Nanobody variants against a Bacillales geranylgeranyl pyrophosphate synthase

The target was geranylgeranyl pyrophosphate synthase from Bacillales: MNNIVEVAIPEWFENDELVALSTIVDKQDAAVGVLLAGDNLDKQRSYLPVVRVYLITLQNGKYEFAKEVSAFSFNSKEEAVRFTTKFSNYSTIELFVDLFKEQINIAI

The starting nanobody, numbered sequentially along its chain, was: DVQLQASGGGSVQAGGSLRLSCVASQNVSSFNQLGWYRQVPGSQRERVALIFQGNAQYAGSVEGRFTISRDNAKNSIYLQMNNLKPEDSAVYYCRASDFTIYWGQGTQVTVSS

Predicted structure:
């Protein structure tokens, strides 16, 4: 809703059956953004639902996938959805800070 | 449960046009991604077009000839196919996703030379 940006969705993303959940672009530094993706949210594979965090970078007016920077497993789709919706108004810096905290908490 | 109903396929001669429609059972504005795919028997489905965050992307083989669009008031996704070629013959499927991936049943497009 708030971060309407043009992102080139690569074919491997869809071939891996990932779904794009949201994009977050820093208004003060639009060169870098984040895309949150759902993986196995309906539990059709043997692993838990995952939210994957991709760094995206602006290339010639369009964001391109750069790398996966983190991934979080959840016990249910509903928990994964709640996780992704809390970031809807974040800046990129706020998002990375909170993701770092969540990664520490999940690992502990 | 979300349902997608694709229609508008048919037979045309090369150079002709067709418009495919896909009606969703829920508001199409609630999906994060909308798309059209096609499959020839014995091959994997290939992406033809998608809309993500209001921006369209196309396979190179159809760029400039095909246009994907949506009509939120009609809960519909369209694929306008112009200057059709025999290699465009396939079963066409619409796809939508929010937190789940949904597929429509296919509609056959046959382009004769």
């Amino acid at each position: 809703m708030n971060n309407i940006v043009e992102v080139a969705i690569p074919e491997w993303f869809e071939n891996d059956e990932l779904v794009a959940l949201s994009t977050i672009v820093d208004k003060q530094d639009a060169a870098v953004g984040v895309l949150l993706a759902g993986d196995n949210l309906d539990k059709q594979r043997s692993y838990l639902p995952v939210v994957r965090v991709y760094l995206i970078t602006l290339q010639n007016g369009k964001y391109e996938f750069a790398k996966e920077v983190s991934a979080f497993s959840f016990n249910s789709k509903e928990e994964a959805v709640r996780f992704t919706t809390k970031f809807s108004n974040y800046s990129t810096i706020e998002l990375f800070v909170d993701l770092f905290k969540e990664q520490i908490n999940i690992a502990i | 449960d979300v349902q997608l109903q694709a229609s508008g396929g048919g037979s045309v001669q090369a150079g002709g046009s067709l418009r495919l429609s896909c009606v969703a059972s829920q508001n199409v504005s609630s999906f994060n991604q909308l798309g059209w795919y096609r499959q020839v028997p014995g091959s994997q489905r290939e992406r033809v077009a998608l809309i993500f965050q209001g921006n369209a992307q196309y396979a190179g083989s159809v760029e400039g000839r095909f246009t994907i669009s949506r009509d939120n008031a009609k809960n519909s996704i369209y694929l306008q196919m112009n200057n059709l070629k025999p290699e465009d013959s396939a079963v066409y499927y619409c796809r939508a996703s929010d937190f789940t991936i949904y597929w429509g049943q296919g509609t056959q497009v046959t382009v004769s030379s």

All structures and binding effects described here were computed, and none was measured.

Q53N, in CDR2, was predicted to leave binding essentially unchanged. Glutamine had packed against the target's I4 and T23 and hydrogen-bonded to T23 and the V5 backbone. The shorter asparagine kept only the V5 bond, suggesting that the other contacts contributed little. The starting sequence remained the working design.

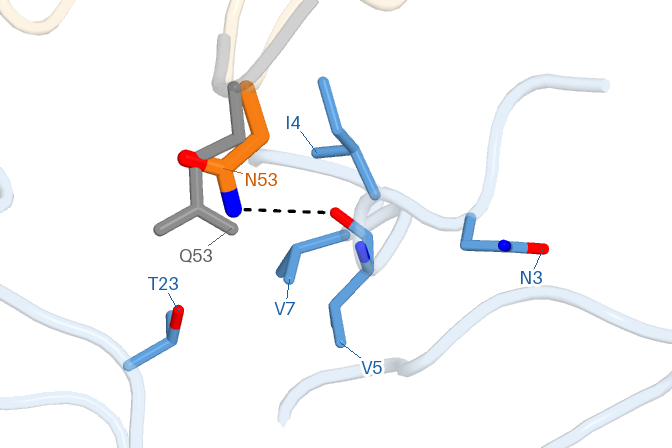
Q53N near target I4, V5 and T23, with the old side chain gray, the new one orange and target residues blue. The close-ups each come from a single predicted structure, whose polar contacts are dashed; the text follows the consensus of the predictions, so the two can differ.

In the Q57N variant, predicted recognition of the target was far poorer. This CDR2 glutamine had rested on target loop residues A8 and I9 and hydrogen-bonded to the I9 backbone. Asparagine gave no reliable model of the complex, perhaps because its amide fell short of that backbone.

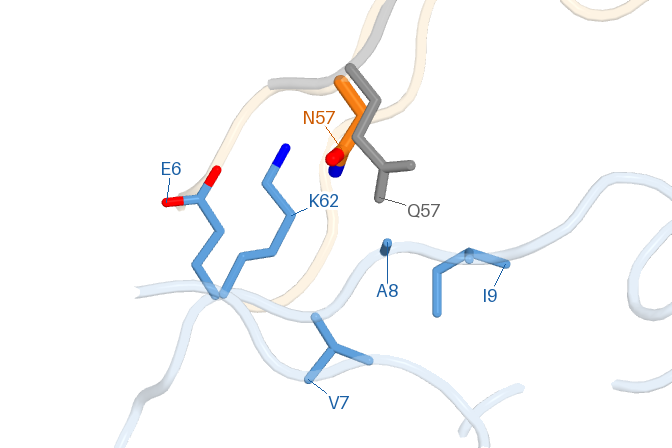
Q57N beside target V7, A8 and I9.

Put simply, Q57E made the nanobody stick far less tightly in the prediction, again without a convincing placement. Glutamate has glutamine's reach, but it is charged and lacks the amide hydrogen-bond donor. Together, these variants suggested that the contact with the target's I9 backbone needed both the length and the neutral amide, so Q57 stayed.

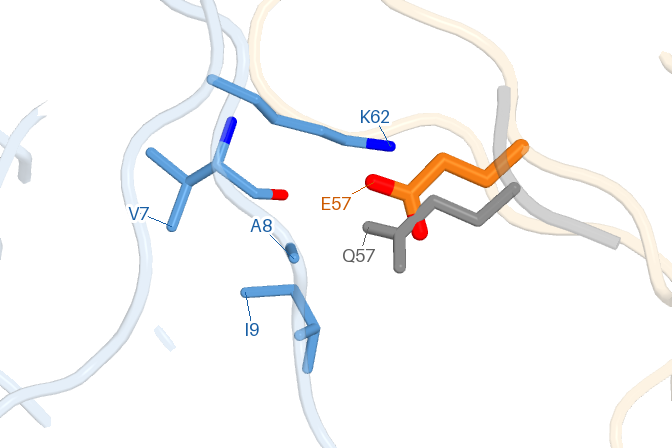
Q57E beside target A8, I9 and K62.

N32Y, in CDR1, weakened predicted binding. Asparagine had hydrogen-bonded to the backbone of A20, in a target strand. The tyrosine variant could not be placed with confidence, but a bulky ring would plausibly struggle to replace a small amide so close to the main chain.

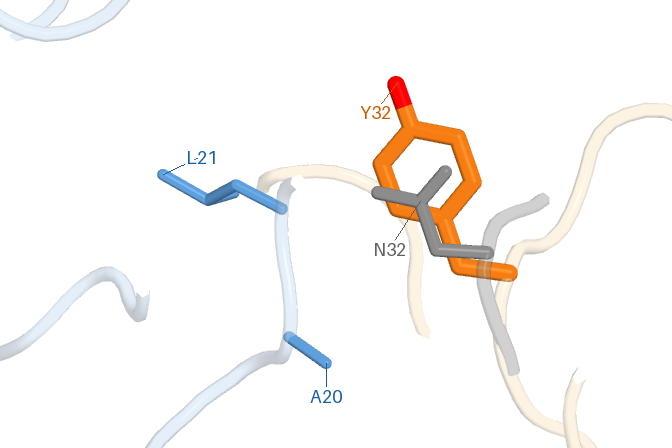
N32Y next to target A20 and L21.

In the F99Y variant, computed recognition was better, and the change entered the working design. This CDR3 phenylalanine had packed against the target's L21, L41, K77 and V81. Tyrosine kept the hydrophobic partners and lost K77. Its hydroxyl made no evident hydrogen bond, so the contacts did not explain the gain.

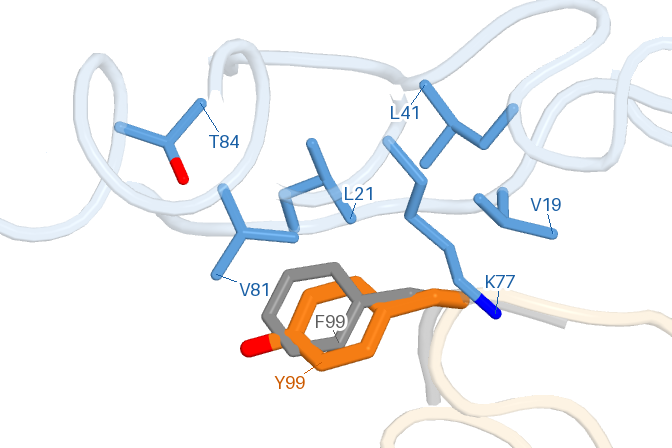
F99Y among target L21, L41, K77 and V81.

F52L, in CDR2, made the nanobody stick much less tightly in the model and left its position on the target uncertain. Phenylalanine had covered a largely hydrophobic patch formed by the target's V7, I9, A20, T23 and L35. Leucine is also hydrophobic, but probably could not fill the space occupied by the broad, flat ring.

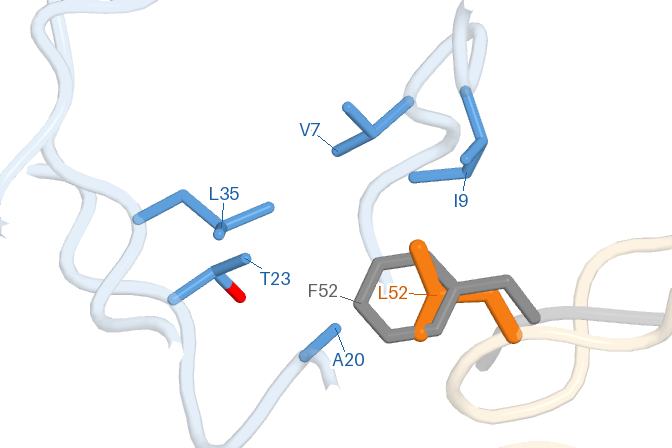
F52L amid target V7, I9, A20, T23 and L35.

T100G, in CDR3, strengthened predicted binding and joined F99Y in the working design. Threonine had packed against and hydrogen-bonded to the target's D42, whereas glycine only grazed D42 and V19. The binder's Q57 also lost its packing on target I9. Fewer contacts cannot account for an improvement, though glycine may have let the loop adopt a more comfortable backbone conformation.

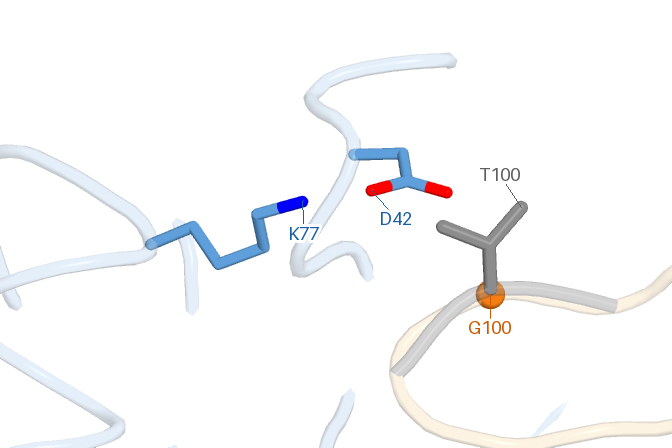
T100G near target D42 and K77.

In the Y99N variant, modelled recognition was poorer. Asparagine gave up the ring's packing on the target's L21, L41 and V81, and instead touched and hydrogen-bonded to K77. Elsewhere, the binder's R95 gained a salt bridge to target E14. These polar gains apparently did not make up for uncovering the hydrophobic patch, and tyrosine was retained.

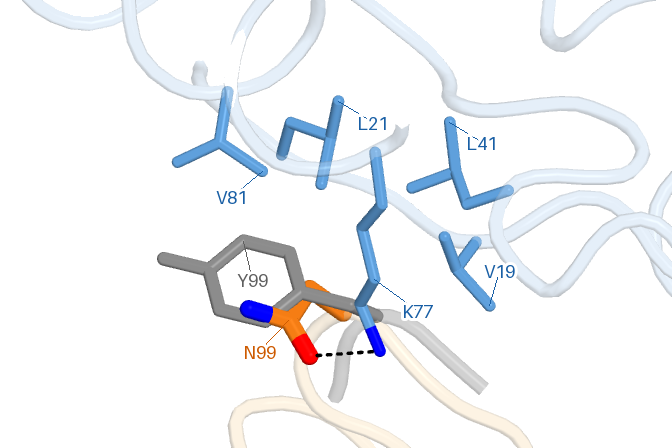
Y99N among target L21, L41, K77 and V81.

F52L, now on the F99Y/T100G background, again made the nanobody stick far less tightly in the prediction. No dependable complex emerged to replace the one with phenylalanine against the target's V7, I9, A20, T23 and L35. The CDR3 changes had evidently not relieved the need for that ring.

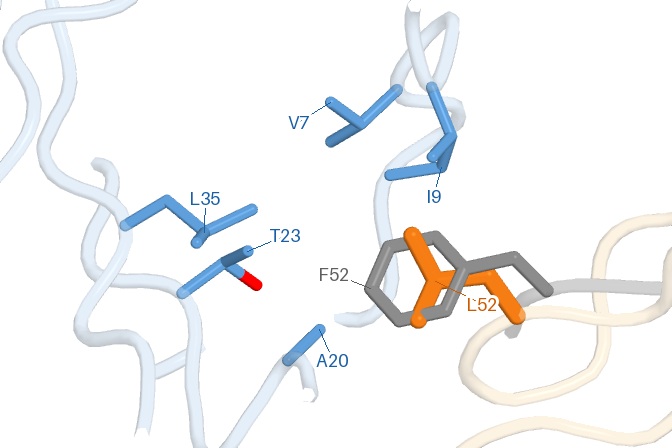
F52L on the F99Y/T100G background, with target V7, I9, A20, T23 and L35.

R95S, at the base of CDR3, sharply weakened predicted binding and yielded no trustworthy placement. In the working design, arginine only brushed the target's E14 and L18, so direct contacts did not explain so large a loss. Its positive charge may have complemented this acidic surface, or its long side chain may have supported the nanobody's own loops.

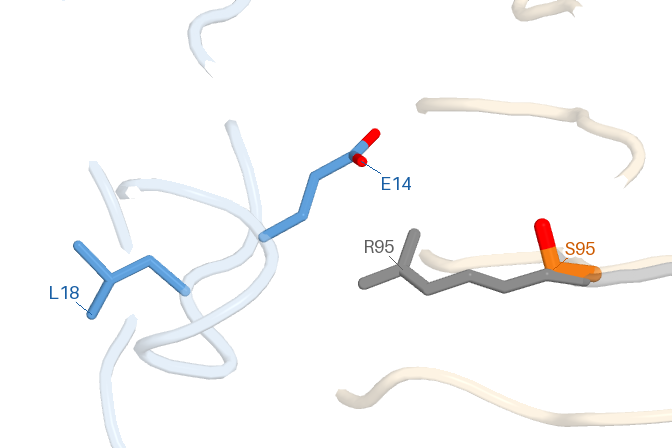
R95S laid onto the earlier design's pose, near target E14 and L18.

In the N55L variant, predicted recognition was poorer. Both asparagine and leucine packed against the target's E6 from this CDR2 position, but the binder's nearby Q57 lost its packing on target A8. A hydrophobic side chain was probably a poor neighbour for the glutamate, and it may also have disturbed the CDR2 turn.

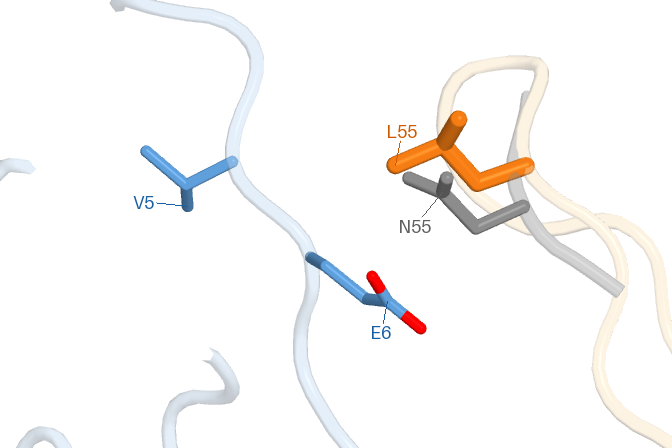
N55L beside target V5 and E6.

Put simply, S97K made the nanobody stick much less tightly in the calculation. This CDR3 serine lay just within reach of the target's V19, and the lysine variant had no well-defined binding mode. A long, charged side chain may have found neither room nor a partner against that hydrophobic stretch of strand.

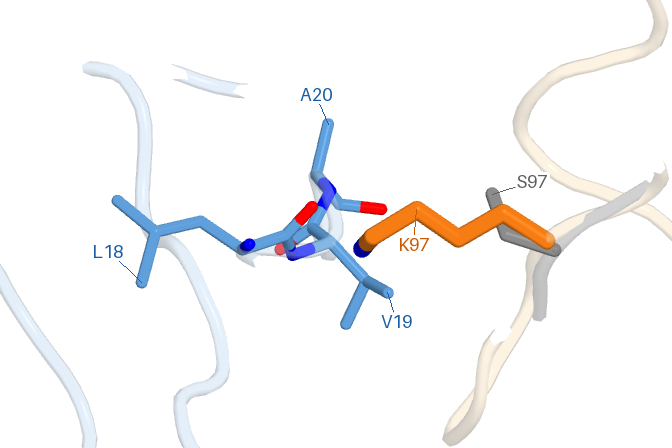
S97K laid onto the earlier design's pose, beside target L18, V19 and A20.

L50V, at the start of CDR2, weakened modelled binding. Leucine had packed against the target's I9, while valine lost that contact and made only a glancing one with E14. Hydrophobic character alone seemed insufficient without the length to reach I9, and leucine stayed.

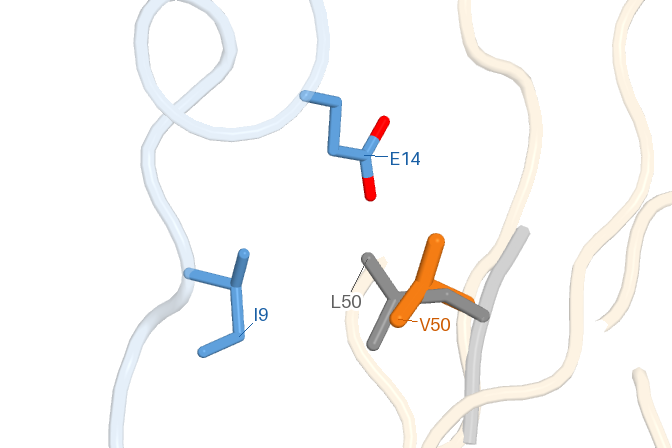
L50V near target I9 and E14.

In the Y99W variant, computed recognition was poorer. Tryptophan kept tyrosine's packing on the target's L21, L41 and V81 and added K77, so lost contacts were not the explanation. The larger ring may have fitted less well. Of the residues tried at this position, tyrosine was favored.

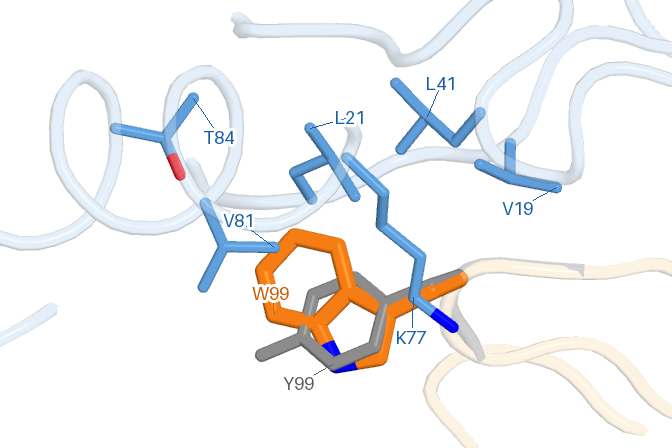
Y99W among target L21, L41, K77 and V81.

F52I made the nanobody stick far less tightly in the prediction, with no credible placement on the target. Like leucine, isoleucine offered a smaller, branched side chain to the patch around target V7, I9, A20 and L35. The shared outcome suggested that this site needed the area and shape of an aromatic ring.

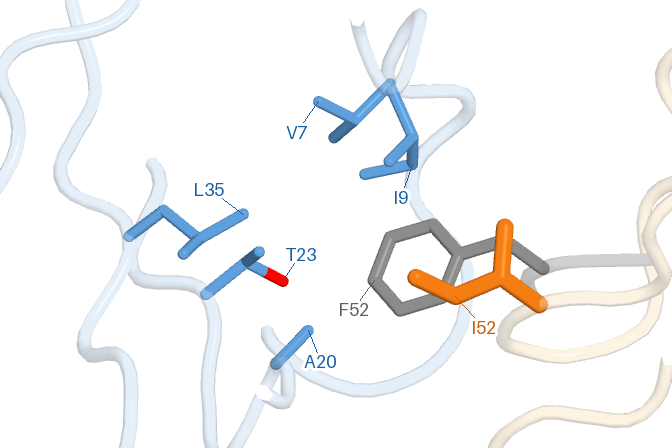
F52I amid target V7, I9, A20, T23 and L35.

Q33M, in CDR1, strengthened predicted binding and was added to the working design. Glutamine had hydrogen-bonded to the target's E14, whereas methionine packed against I9, F13 and E14. Nearby, the binder's R95 gained packing on E14 and a hydrogen bond to its backbone. Framework residue R47 lost its packing on E14 but gained a backbone hydrogen bond to target E11. The flexible, nonpolar methionine probably made better use of the hydrophobic surface beside this helix, while the binder's Y37, R47 and R95 met the polar needs of E14.

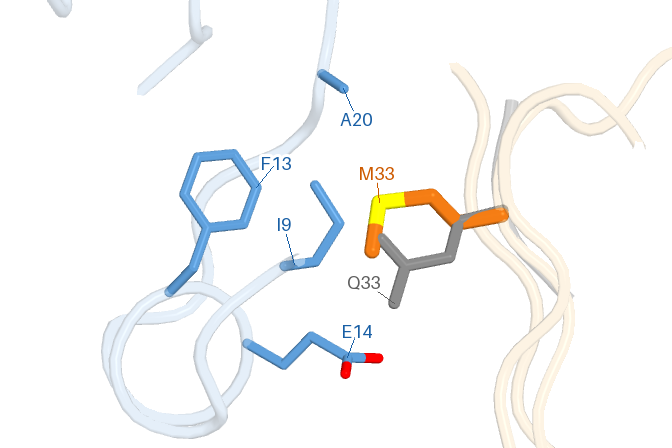
Q33M among target I9, F13, E14 and A20.

In the F52W variant, modelled recognition was poorer. Tryptophan kept phenylalanine's contacts with the target's V7, I9 and A20 but lost L35. The binder's M33 gained packing on target V19 and A20, while R95 lost its hydrogen bond to the E14 backbone. The larger ring seemed to shift the interface, although it cost less than the aliphatic replacements had on earlier backgrounds. Phenylalanine stayed.

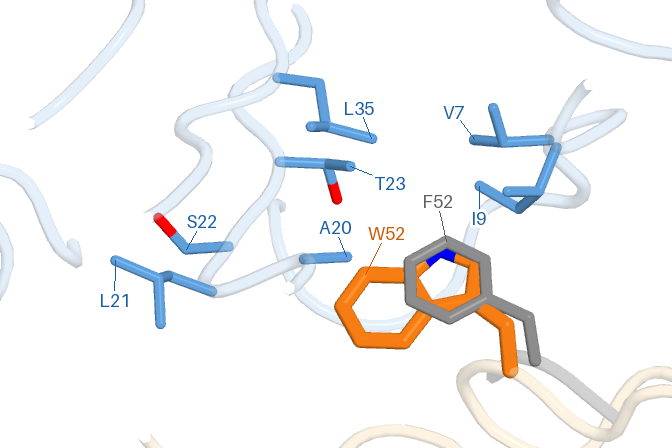
F52W amid target V7, I9, A20 and L35.

R95S, this time with M33 present, again made the nanobody stick much less tightly in the prediction and gave no reliable complex. Arginine now packed against the target's E14, formed a salt bridge with it and hydrogen-bonded to its backbone, an arrangement serine could not reproduce. Because the change had been just as unfavorable when those contacts were faint, a broader electrostatic or structural role also seemed likely.

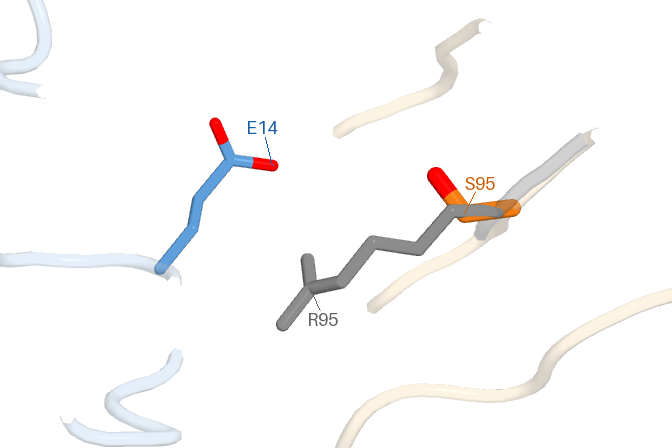
R95S on the M33 background, laid onto the earlier design's pose beside target E14.

The best design overall was Q33M/F99Y/T100G. It was predicted to bind far better than the starting nanobody, although its modelled interface carried only moderate confidence. Its sequence was: DVQLQASGGGSVQAGGSLRLSCVASQNVSSFNMLGWYRQVPGSQRERVALIFQGNAQYAGSVEGRFTISRDNAKNSIYLQMNNLKPEDSAVYYCRASDYGIYWGQGTQVTVSS

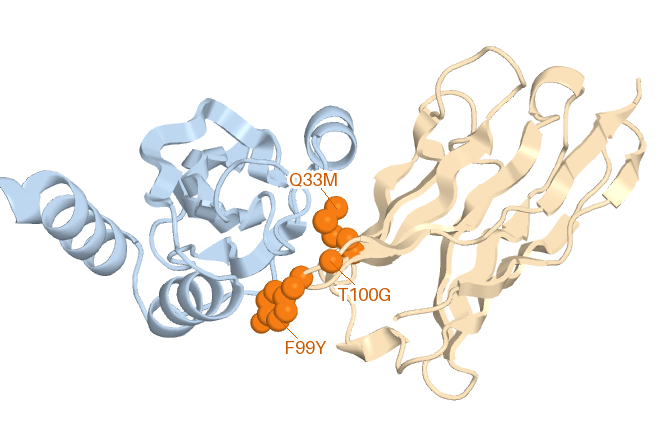
The whole final complex, with the target pale blue, the nanobody pale orange and the changed side chains as orange spheres.

For this target, the predictions favored well-fitted hydrophobic side chains surrounded by specific polar contacts. The patch around target V7, I9, A20 and L35 preferred phenylalanine at binder position 52, with L50 and M33 also covering I9 and the methionine extending to F13. The patch at target L21, L41 and V81 preferred tyrosine at binder position 99, and glycine did better than threonine next to it at 100. Target E14 was served by the binder's R95, together with Y37 and R47, which were never varied. The binder's amides N32 and Q57 reached the target backbone at A20 and I9, while position 53 tolerated either amide.

The predictions argued against aliphatic residues at binder position 52, tryptophan at 52 or 99, and a small polar residue at 99. They also disfavored shortening L50 or R95, shortening or charging Q57, adding bulk at 32, and placing leucine at 55 or lysine at 97. Fit appeared to matter more than the sheer number of contacts.